# Substitutions in an antibody Fv against a family 25 carbohydrate binding module protein

The starting design is a 232-residue antibody Fv, modelled against a carbohydrate binding module family 25 domain-containing protein from Bacillota. Every structure and outcome here is a computed view of the interface, not a laboratory measurement.

Target: MIPKSRYGEGVGRLKVMHDADYPGGVSVDPTPITAGQKTYILYNGLLAKSGAHEVYLHMGYGDAGKWHGVKEVRMEHTGWGFAKEFEAPFDNNLNFCFRDNANNWDNNNGYNWTFQIHNGKM

Starting design: VH: EVQLVQSGAEVKKPGSSVKVSCKASGYTSTFFELSWVRQAPGQGLEWMGVIDTYIGNTNYAQKFQGRVTITADESTSTAYMELSSLRSEDTAVYYCARQDMDGPFYFQYWGQGTLVTVSS VL: NFMLTQPHSVSESPGKTVTISCTRSSGKLNRLGLQWYQQRPGSAPTTVIYEGKKRPSGVPDRFSGSIDSSSNSASLTISGLKTEDEADYYCQSYDSSTFLTVFGGGTKLTVL

Backbone model:
């Protein structure tokens, strides 16, 4: 098991997520996402690379074209990027994008990010 | 603390429409979801629908689809529920209920209720 | 697209413990989407349990919630019953495919 600092620099979960180097600078762990279990998002995309001081995770659930339960939460700035932990509440899609404190958006060139959330029976 | 204050009781005839308002007071976030829930005399709670004040999306229970319209006016911190083609079985107390923007999906704040009576 | 079934009424003496069930008819009951509301006569509902087991600030710890996956049901347990607990209790969940909200039929708790 990786050392227990969940937002710690140099070791643990965030370093592994960072090193995966996924397109758009977004890593989600674990995948697949399971409803009721902790999910981590790490962001090192365009806003972070442009030197944003604050990044907000803008998220919603359901169809990628129609989001439900929209929330916006401030992400923690770590040495590996901007991180957020949450529990996924539903077994439908998770949709998200990012905003900085100057109202610049990274929406993955208009596609956003969409991940299926499983209900834990499967 | 958020308080939800609803418009007063109404008496309506069958076939008409009613529009109930729900005004938030106190310090509030600009982003929230607001649901309408009704309760017929001696009966349980029945969810009618919700509005998301961020982008204005609505979602309605199938039973009310086509008869209910939920709107919001951000400038006055007021939401509205309009129910058309009223019938006697629409006699109920109508509640607005607000979901915490930073937390899980539960109704943290409730209005005092608005009695709508539908009779000839 | 599912129903939440609760007993119509339950009763118990002050100081005792009561459990109110809430059974989902189809699809898996999701703890994070499961709430309990208390409604005293003439008043709006208030939340006593959210996410299946968590209490809002100000709700006494004698209120607790649990999920039983095998019976696809939730339970609200009230220990140390007081006469002020006499109320109607509703469970509520979400249909995660449509994002519609569903209430249970309600349970009248009488404290004798």
């Amino acid at each position: 098991m990786i050392p227990k600092s969940r937002y710690g620099e140099g070791v643990g979960r965030l370093k592994v997520m960072h090193d995966a180097d996924y397109p758009g600078g977004v890593s989600v762990d674990p995948t697949p996402i399971t409803a009721g279990q902790k999910t981590y998002i790490l962001y090192n995309g365009l806003l972070a690379k442009s030197g944003a001081h604050e990044v907000y995770l803008h998220m919603g659930y359901g169809d990628a074209g129609k989001w439900h339960g929209v929330k916006e939460v401030r992400m923690e700035h770590t040495g590996w990027g901007f991180a957020k932990e949450f529990e996924a509440p539903f077994d439908n899609n998770l949709n998200f994008c990012f905003r900085d404190n100057a109202n610049n958006w990274d929406n993955n060139n208009g596609y956003n990010w969409t991940f299926q959330i499983h209900n834990g029976k499967m | 603390e958020v308080q939800l204050v609803q418009s007063g009781a109404e008496v309506k005839k069958p076939g008409s429409s009613v529009k109930v308002s729900c005004k938030a007071s106190g310090y509030t976030s600009t982003f929230f979801e607001l649901s309408w829930v009704r309760q017929a005399p001696g009966q349980g709670l029945e969810w009618m629908g919700v509005i998301d004040t961020y982008i204005g999306n609505t979602n309605y229970a199938q039973k009310f689809q086509g008869r209910v319209t939920i709107t919001a006016d951000e400038s006055t911190s007021t939401a509205y529920m309009e129910l058309s083609s009223l019938r006697s079985e629409d006699t109920a107390v109508y509640y607005c209920a607000r979901q915490d923007m930073d937390g899980p999906f539960y109704f943290q704040y409730w209005g005092q209720g608005t009695l709508v009576t539908v009779s000839s | 697209n599912f129903m939440l079934t609760q007993p119509h009424s339950v009763s118990e003496s002050p100081g005792k413990t009561v459990t109110i069930s809430c059974t989902r008819s189809s699809g898996k009951l999701n703890r994070l989407g499961l709430q309990w509301y208390q409604q005293r006569p003439g008043s709006a509902p208030t939340t006593v349990i959210y996410e299946g087991k968590k209490r809002p600030s100000g709700v006494p710890d004698r209120f607790s919630g649990s999920i039983d996956s095998s019976s696809n049901s939730a339970s609200l347990t009230i220990s140390g019953l007081k006469t002020e607990d006499e109320a109607d209790y509703y469970c509520q969940s979400y249909d995660s495919s449509t994002f519609l909200t569903v209430f249970g039929g309600g349970t009248k708790l009488t404290v004798l």

Binder residues are labelled heavy or light, and numbering runs sequentially along each chain, without an antibody numbering scheme.

The Fv sits mainly on two target loops. Around the first, light Tyr94, Ser96 and Phe99 and heavy Phe105 gather against target Phe90. Light Leu32 lies against target Pro89, and light Arg31 forms a salt bridge with target Glu87, which also has the like-charged light Glu51 nearby. On the second loop, heavy Glu33 hydrogen-bonds to the backbone of target Gly69, while CDR-H2 reaches target Lys66 and Val70.

Each variant is compared with the template, meaning the best design so far. The starting design is the first template.

## 1. Light Tyr94His

In the prediction, the light Tyr94His variant looks like a far worse binder than the template. The CDR-L3 tyrosine rests against target Phe90, and with histidine there the Fv cannot be placed with confidence. The smaller, more polar ring may be a poorer partner for phenylalanine. The tyrosine stays.

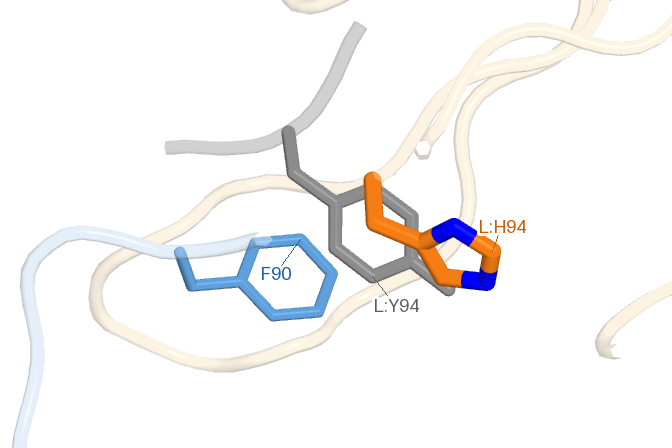
Light Tyr94His beside target Phe90, with the old side chain in gray, the new one in orange and the target in blue. Each close-up shows one of several predicted models, with close polar atoms joined by dashes; a bond that most other predictions lack is treated as absent in the text.

## 2. Heavy Phe105Val and light Arg31Ser

Consider heavy Phe105Val with light Arg31Ser, a pair expected to weaken binding greatly. In CDR-H3, the phenylalanine spans target Tyr61, Gly69, Pro89 and Phe90, while the CDR-L1 arginine pairs with target Glu87. The variant has no reliable pose. Valine offers less nonpolar surface and serine has no charge, so either could be responsible. Neither is kept.

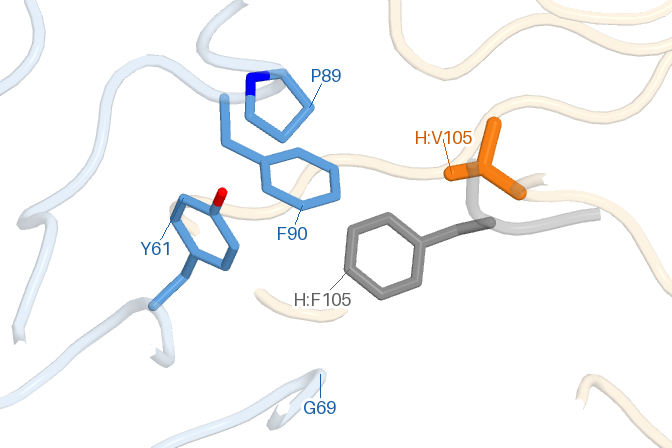
Heavy Phe105Val, overlaid on the template's pose, with target Tyr61, Gly69, Pro89 and Phe90.

## 3. Light Asn30Gly and light Leu32Val

The light Asn30Gly and Leu32Val variant is one to drop, with weaker predicted binding. In the template's CDR-L1, the asparagine hydrogen-bonds to the backbone of target Pro89, and the leucine touches target Gly36, Glu87 and Pro89. The variant's placement is uncertain. Removing an amide and shortening a hydrophobic side chain plausibly loosens this loop's grip, though the two effects cannot be separated.

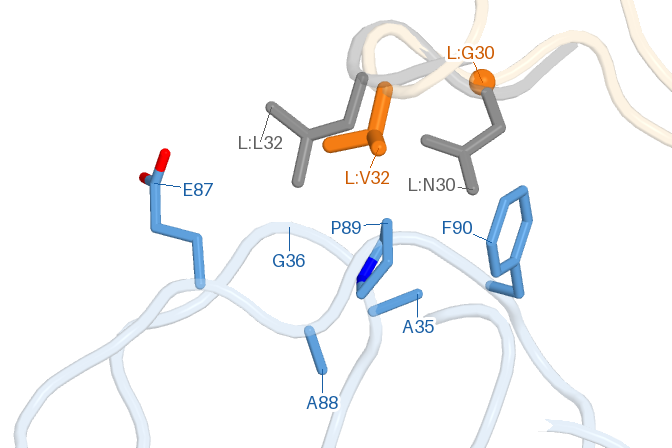
Light Asn30Gly and Leu32Val, overlaid on the template's pose, with target Ala35, Gly36 and Glu87 through Phe90.

## 4. Heavy Glu33Tyr

Built from the template, the heavy Glu33Tyr variant is predicted to be much the weaker binder. The CDR-H1 glutamate accepts a hydrogen bond from the backbone of target Gly69, whereas tyrosine yields no dependable arrangement of the complex. A bulky ring probably cannot stand in for a carboxylate against this backbone. The template is unchanged.

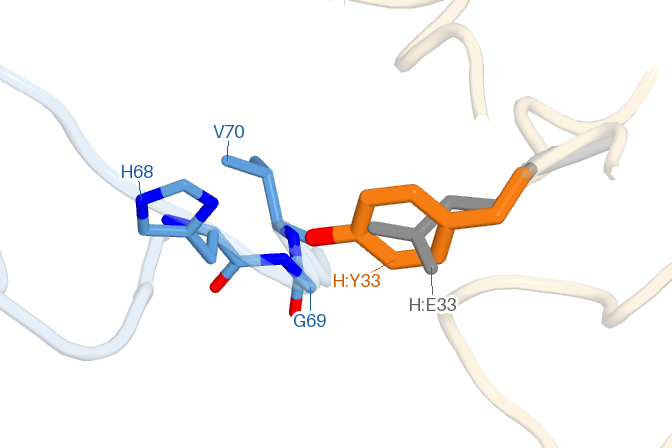
Heavy Glu33Tyr, overlaid on the template's pose, with target His68, Gly69 and Val70.

## 5. Heavy Gln99Glu

According to the prediction, heavy Gln99Glu makes the binder better at holding the target. The CDR-H3 glutamine has no consistent target contact, but glutamate forms a salt bridge with Lys71 on a target strand. The two side chains are nearly the same shape, which points to charge as the cause.

Heavy Phe31 also gains contact with target His58, and heavy Glu33 and Asp52 engage target Val70, although light Arg31 loses its salt bridge. This variant becomes the template.

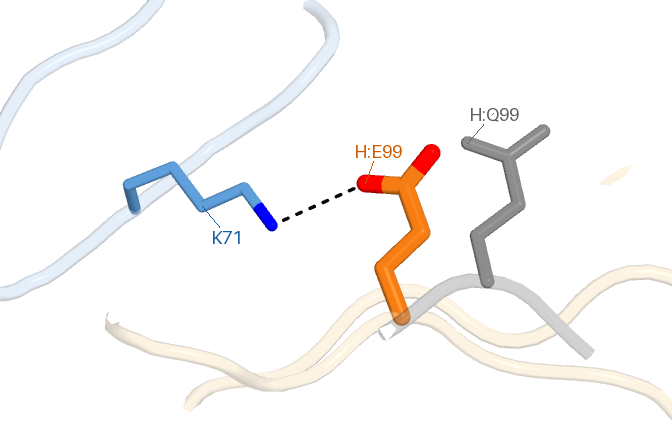
Heavy Gln99Glu with target Lys71.

## 6. Heavy Pro104Gly

As modelled, the heavy Pro104Gly variant looks like a worse binder than the template. Both proline and glycine only graze target Lys71, but nearby heavy Asp102 loses contact with target Val73. Without the proline ring, CDR-H3 may be less well held in this template. The substitution is set aside.

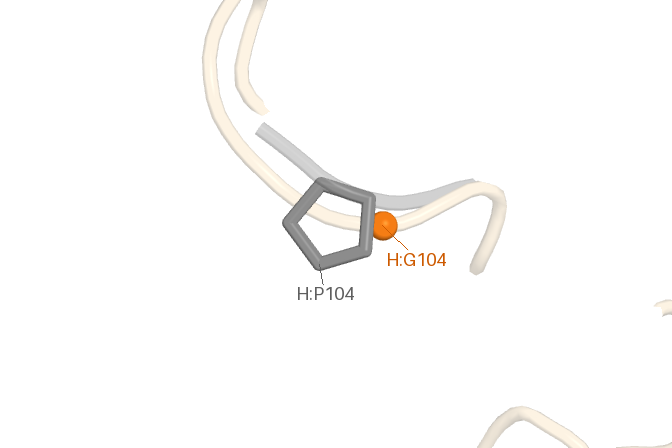
Heavy Pro104Gly, with no target residue close enough to draw.

## 7. Heavy Met101Ile

Consider heavy Met101Ile, which leaves predicted binding about where it is. The CDR-H3 methionine lies along target Lys71 and Glu72, while the shorter, branched isoleucine just brushes that lysine. Heavy Asp102 again leaves target Val73, so that loss alone is unlikely to explain variant 6. The template keeps methionine.

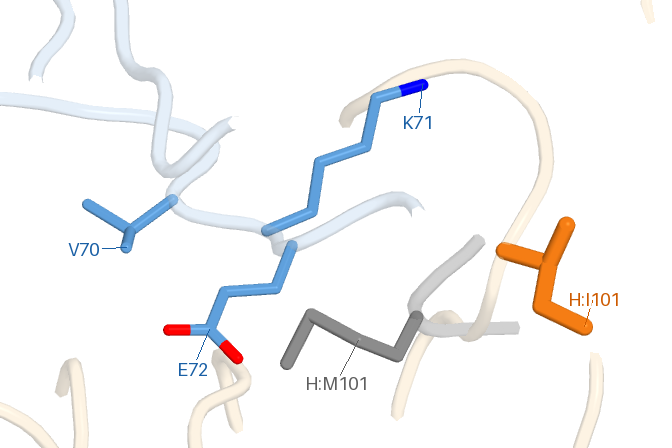
Heavy Met101Ile with target Val70, Lys71 and Glu72.

## 8. Heavy Pro104Gly and light Gly33Leu

The heavy Pro104Gly and light Gly33Leu variant is a keeper, computed to bind the target better. Light Gly33 in CDR-L1 makes no steady contact, whereas leucine reaches target Pro89 and Phe90. Heavy Gly104 now hydrogen-bonds through its backbone to target Lys71, which the proline scarcely meets. Light Ser96 loses its hydrogen bond to target Asp91, and light Phe99 leaves target Asn92.

Since heavy Pro104Gly alone fares worse on the same template, the leucine appears to make the difference, probably by covering nonpolar surface. Whether it needs the glycine is untested. Both substitutions enter the template.

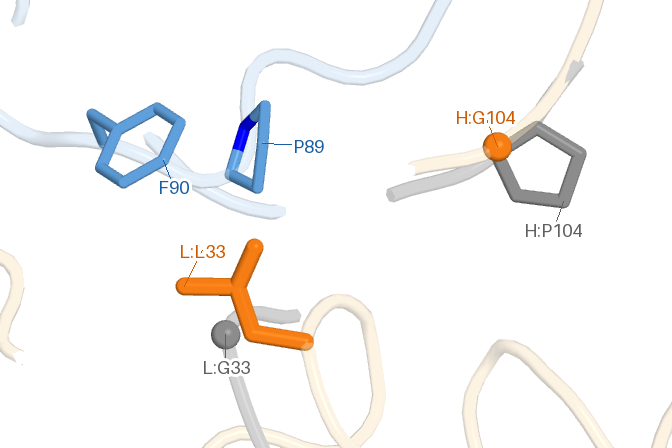
Light Gly33Leu and heavy Pro104Gly with target Pro89 and Phe90.

## 9. Heavy Ile55Tyr and heavy Met101Leu

Built from the new template, the heavy Ile55Tyr and Met101Leu variant is predicted to be neither stronger nor weaker. In CDR-H2, isoleucine touches target Trp67. Tyrosine keeps that contact, adds target Val70 and hydrogen-bonds to target His58.

Meanwhile, the leucine gives up methionine's close packing and its backbone hydrogen bond with target Glu72. Heavy Asn59 and Asp100 lose their contacts with target His68 and Lys71, respectively. Gains and losses may cancel, or both may matter little. Neither substitution is carried forward.

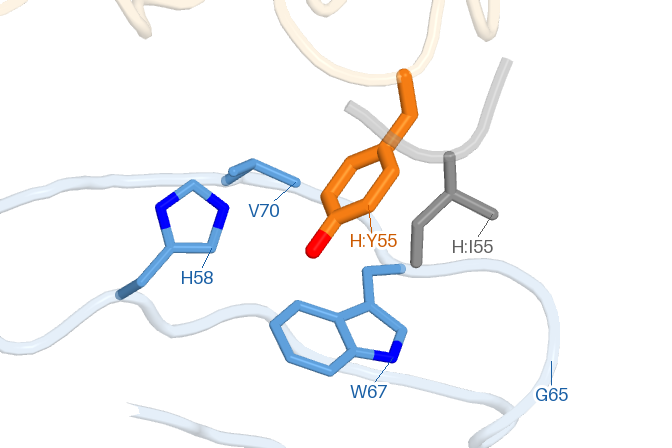
Heavy Ile55Tyr with target His58, Gly65, Trp67 and Val70.

## 10. Light Leu33Phe

According to the prediction, light Leu33Phe makes the binder far worse at holding the target. Both side chains contact target Pro89 and Phe90, so the local partners do not explain the drop. Elsewhere, heavy Asn59, Asp100 and Met101 lose contacts. The larger, rigid ring may fit poorly where leucine can adapt, and leucine stays.

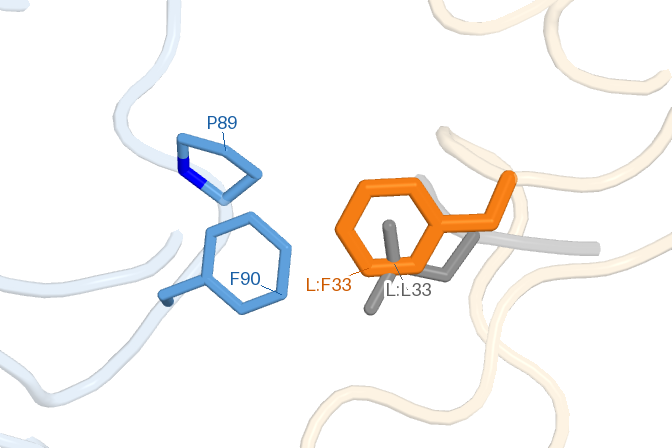
Light Leu33Phe with target Pro89 and Phe90.

## 11. Heavy Phe105Glu

The heavy Phe105Glu variant looks like a worse binder than the template in the model. Phenylalanine contacts target Tyr61, Gly69, Lys71, Pro89 and Phe90. Glutamate trades all of this for a salt bridge with target Lys71, while heavy Glu99 loses its own bridge to that lysine. Heavy Phe31 and Asn59 also lose contacts. The ion pair seems merely to move, at the cost of broad packing, so the template stands.

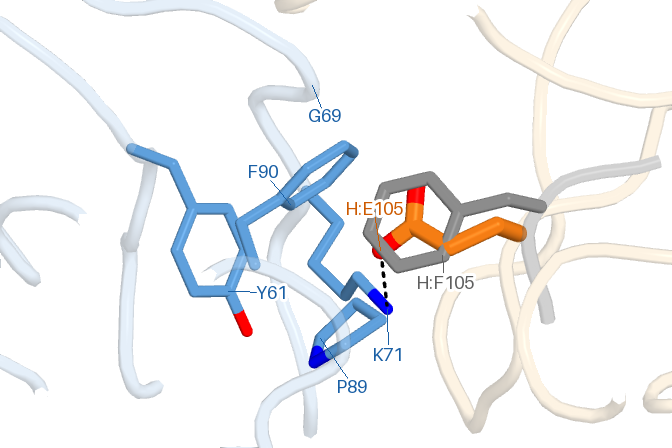
Heavy Phe105Glu with target Tyr61, Gly69, Lys71, Pro89 and Phe90.

## 12. Heavy Asp100Gly and light Ser96Gly

Consider heavy Asp100Gly with light Ser96Gly, which together have little effect on computed binding. Heavy position 100 loses its backbone hydrogen bond to target Lys71, and light position 96 goes from resting on target Phe90 to skimming it. The heavy Glu99 salt bridge also disappears, along with contacts from heavy Phe31 and Met101.

New contacts may compensate, as heavy Ser29 meets target Arg99 and heavy Tyr54 hydrogen-bonds to target Asn112. Neither glycine is adopted.

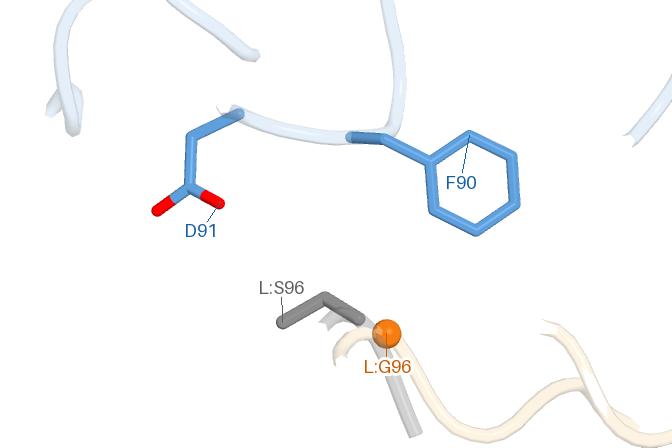
Light Ser96Gly with target Phe90 and Asp91.

## 13. Heavy Tyr54Val

The heavy Tyr54Val variant brings no clear gain or loss in predicted binding. The CDR-H2 tyrosine lies against target His58, Trp67 and Trp105, while valine makes no lasting contact, suggesting that this aromatic packing is dispensable. Heavy Asn59, Asp100 and Met101 lose the same contacts as in variant 10, so those losses alone cannot account for that large drop. The template retains tyrosine.

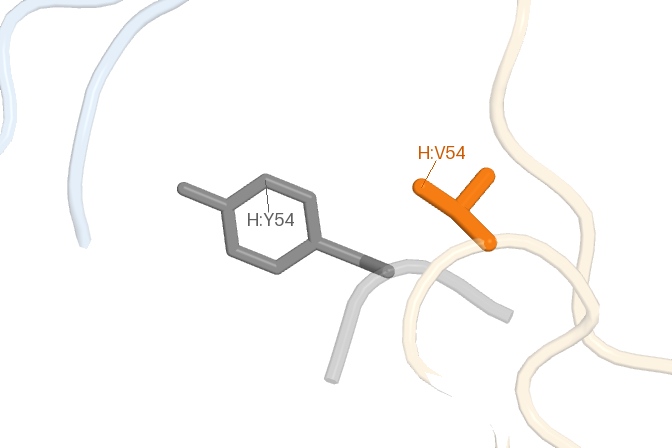
Heavy Tyr54Val, with the template overlaid on the variant's pose and no target residue close enough to draw.

## 14. Heavy Gly103Gln

Made from the same template, the heavy Gly103Gln variant is modelled as neither the stronger nor the weaker binder. Either residue at this CDR-H3 position makes only glancing contact with target Lys71. Heavy Asn59 leaves target His68, and heavy Met101 loses its backbone hydrogen bond with target Glu72. The added side chain seems tolerated without finding a partner, and it is not kept.

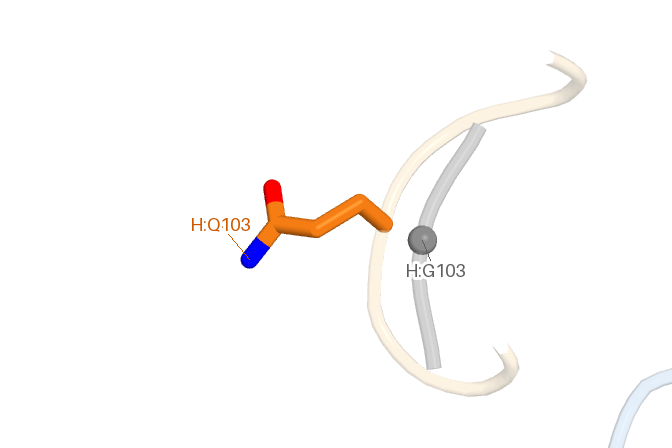
Heavy Gly103Gln, with no target residue near enough to show.

## 15. Heavy Ile55Thr

According to the prediction, heavy Ile55Thr improves the binder's hold on the target. Isoleucine rests on target Trp67, while the smaller, polar threonine has no steady target contact. The gains appear in CDR-H1, where heavy Ser29 hydrogen-bonds to target Glu72 and heavy Phe31 meets target Arg99. Heavy Asn59, Asp100 and Met101 again lose contacts.

The heavy chain may settle differently against the target's strands, but the contacts at the substituted position do not explain the gain. This variant becomes the template.

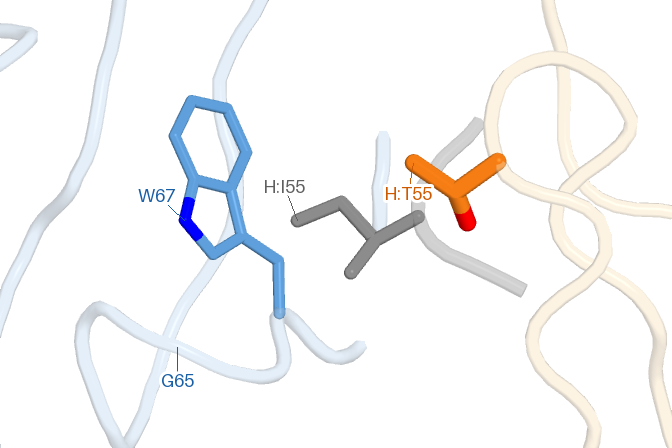
Heavy Ile55Thr with target Gly65 and Trp67.

## 16. Heavy Glu33Arg

In the prediction, the heavy Glu33Arg variant looks like a far worse binder than the template. Glutamate hydrogen-bonds to the backbone of target Gly69 and Val70, whereas arginine only leans on the glycine. Heavy Ser29 and Phe31 lose contacts at target Glu72 and Arg99, although heavy Asp100 and Met101 gain some.

Arginine's side chain cannot accept hydrogen bonds from backbone amides. Together with the tyrosine result, this suggests that the site favors a carboxylate and tolerates bulk poorly. Glutamate stays.

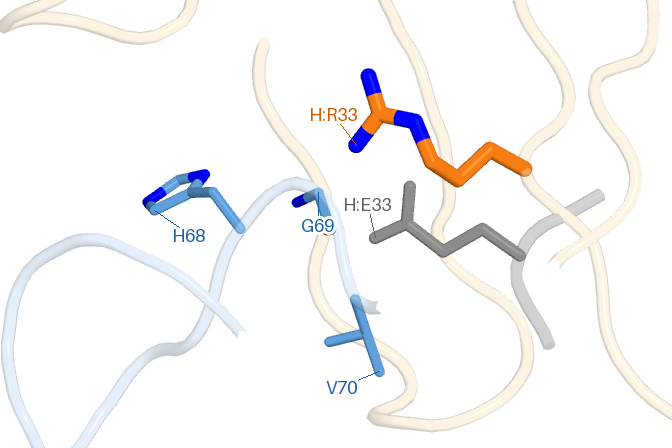
Heavy Glu33Arg with target His68, Gly69 and Val70.

## The final design

The best design is variant 15, which carries heavy Ile55Thr, Gln99Glu and Pro104Gly, plus light Gly33Leu. It is predicted to bind far better than the starting design, and its interface is modelled with moderate confidence.

Final design: VH: EVQLVQSGAEVKKPGSSVKVSCKASGYTSTFFELSWVRQAPGQGLEWMGVIDTYTGNTNYAQKFQGRVTITADESTSTAYMELSSLRSEDTAVYYCAREDMDGGFYFQYWGQGTLVTVSS VL: NFMLTQPHSVSESPGKTVTISCTRSSGKLNRLLLQWYQQRPGSAPTTVIYEGKKRPSGVPDRFSGSIDSSSNSASLTISGLKTEDEADYYCQSYDSSTFLTVFGGGTKLTVL

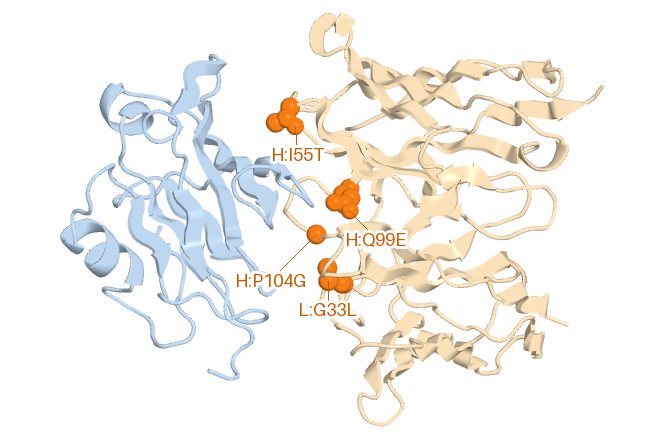
The whole final complex, with the target in pale blue, the binder in pale orange and the side chains that differ from the start as orange spheres.

## What this target wants from a binder

The predictions favor well-fitted nonpolar cover over target Pro89 and Phe90, supplied by an aromatic ring at heavy 105 and leucine at light 33. They also favor keeping light Tyr94, although it is not among the final design's direct contacts. Light Asn30, Arg31 and Leu32 add a hydrogen bond, a salt bridge and packing on the same target loop, but the evidence for them comes only from paired substitutions.

Along target Gly69 to Lys71, the predictions favor acidic side chains, with heavy Glu33 meeting the backbone and heavy Glu99 pairing with the lysine. Glycine at heavy 104 adds a backbone hydrogen bond, but is supported only alongside light Leu33. Small, polar threonine is preferred to isoleucine at heavy 55, while heavy 54, 101 and 103 tolerate the substitutions tried.

The changes to avoid are a bulky or positive residue at heavy 33, phenylalanine at light 33, histidine at light 94 and trading the ring at heavy 105 for a charge.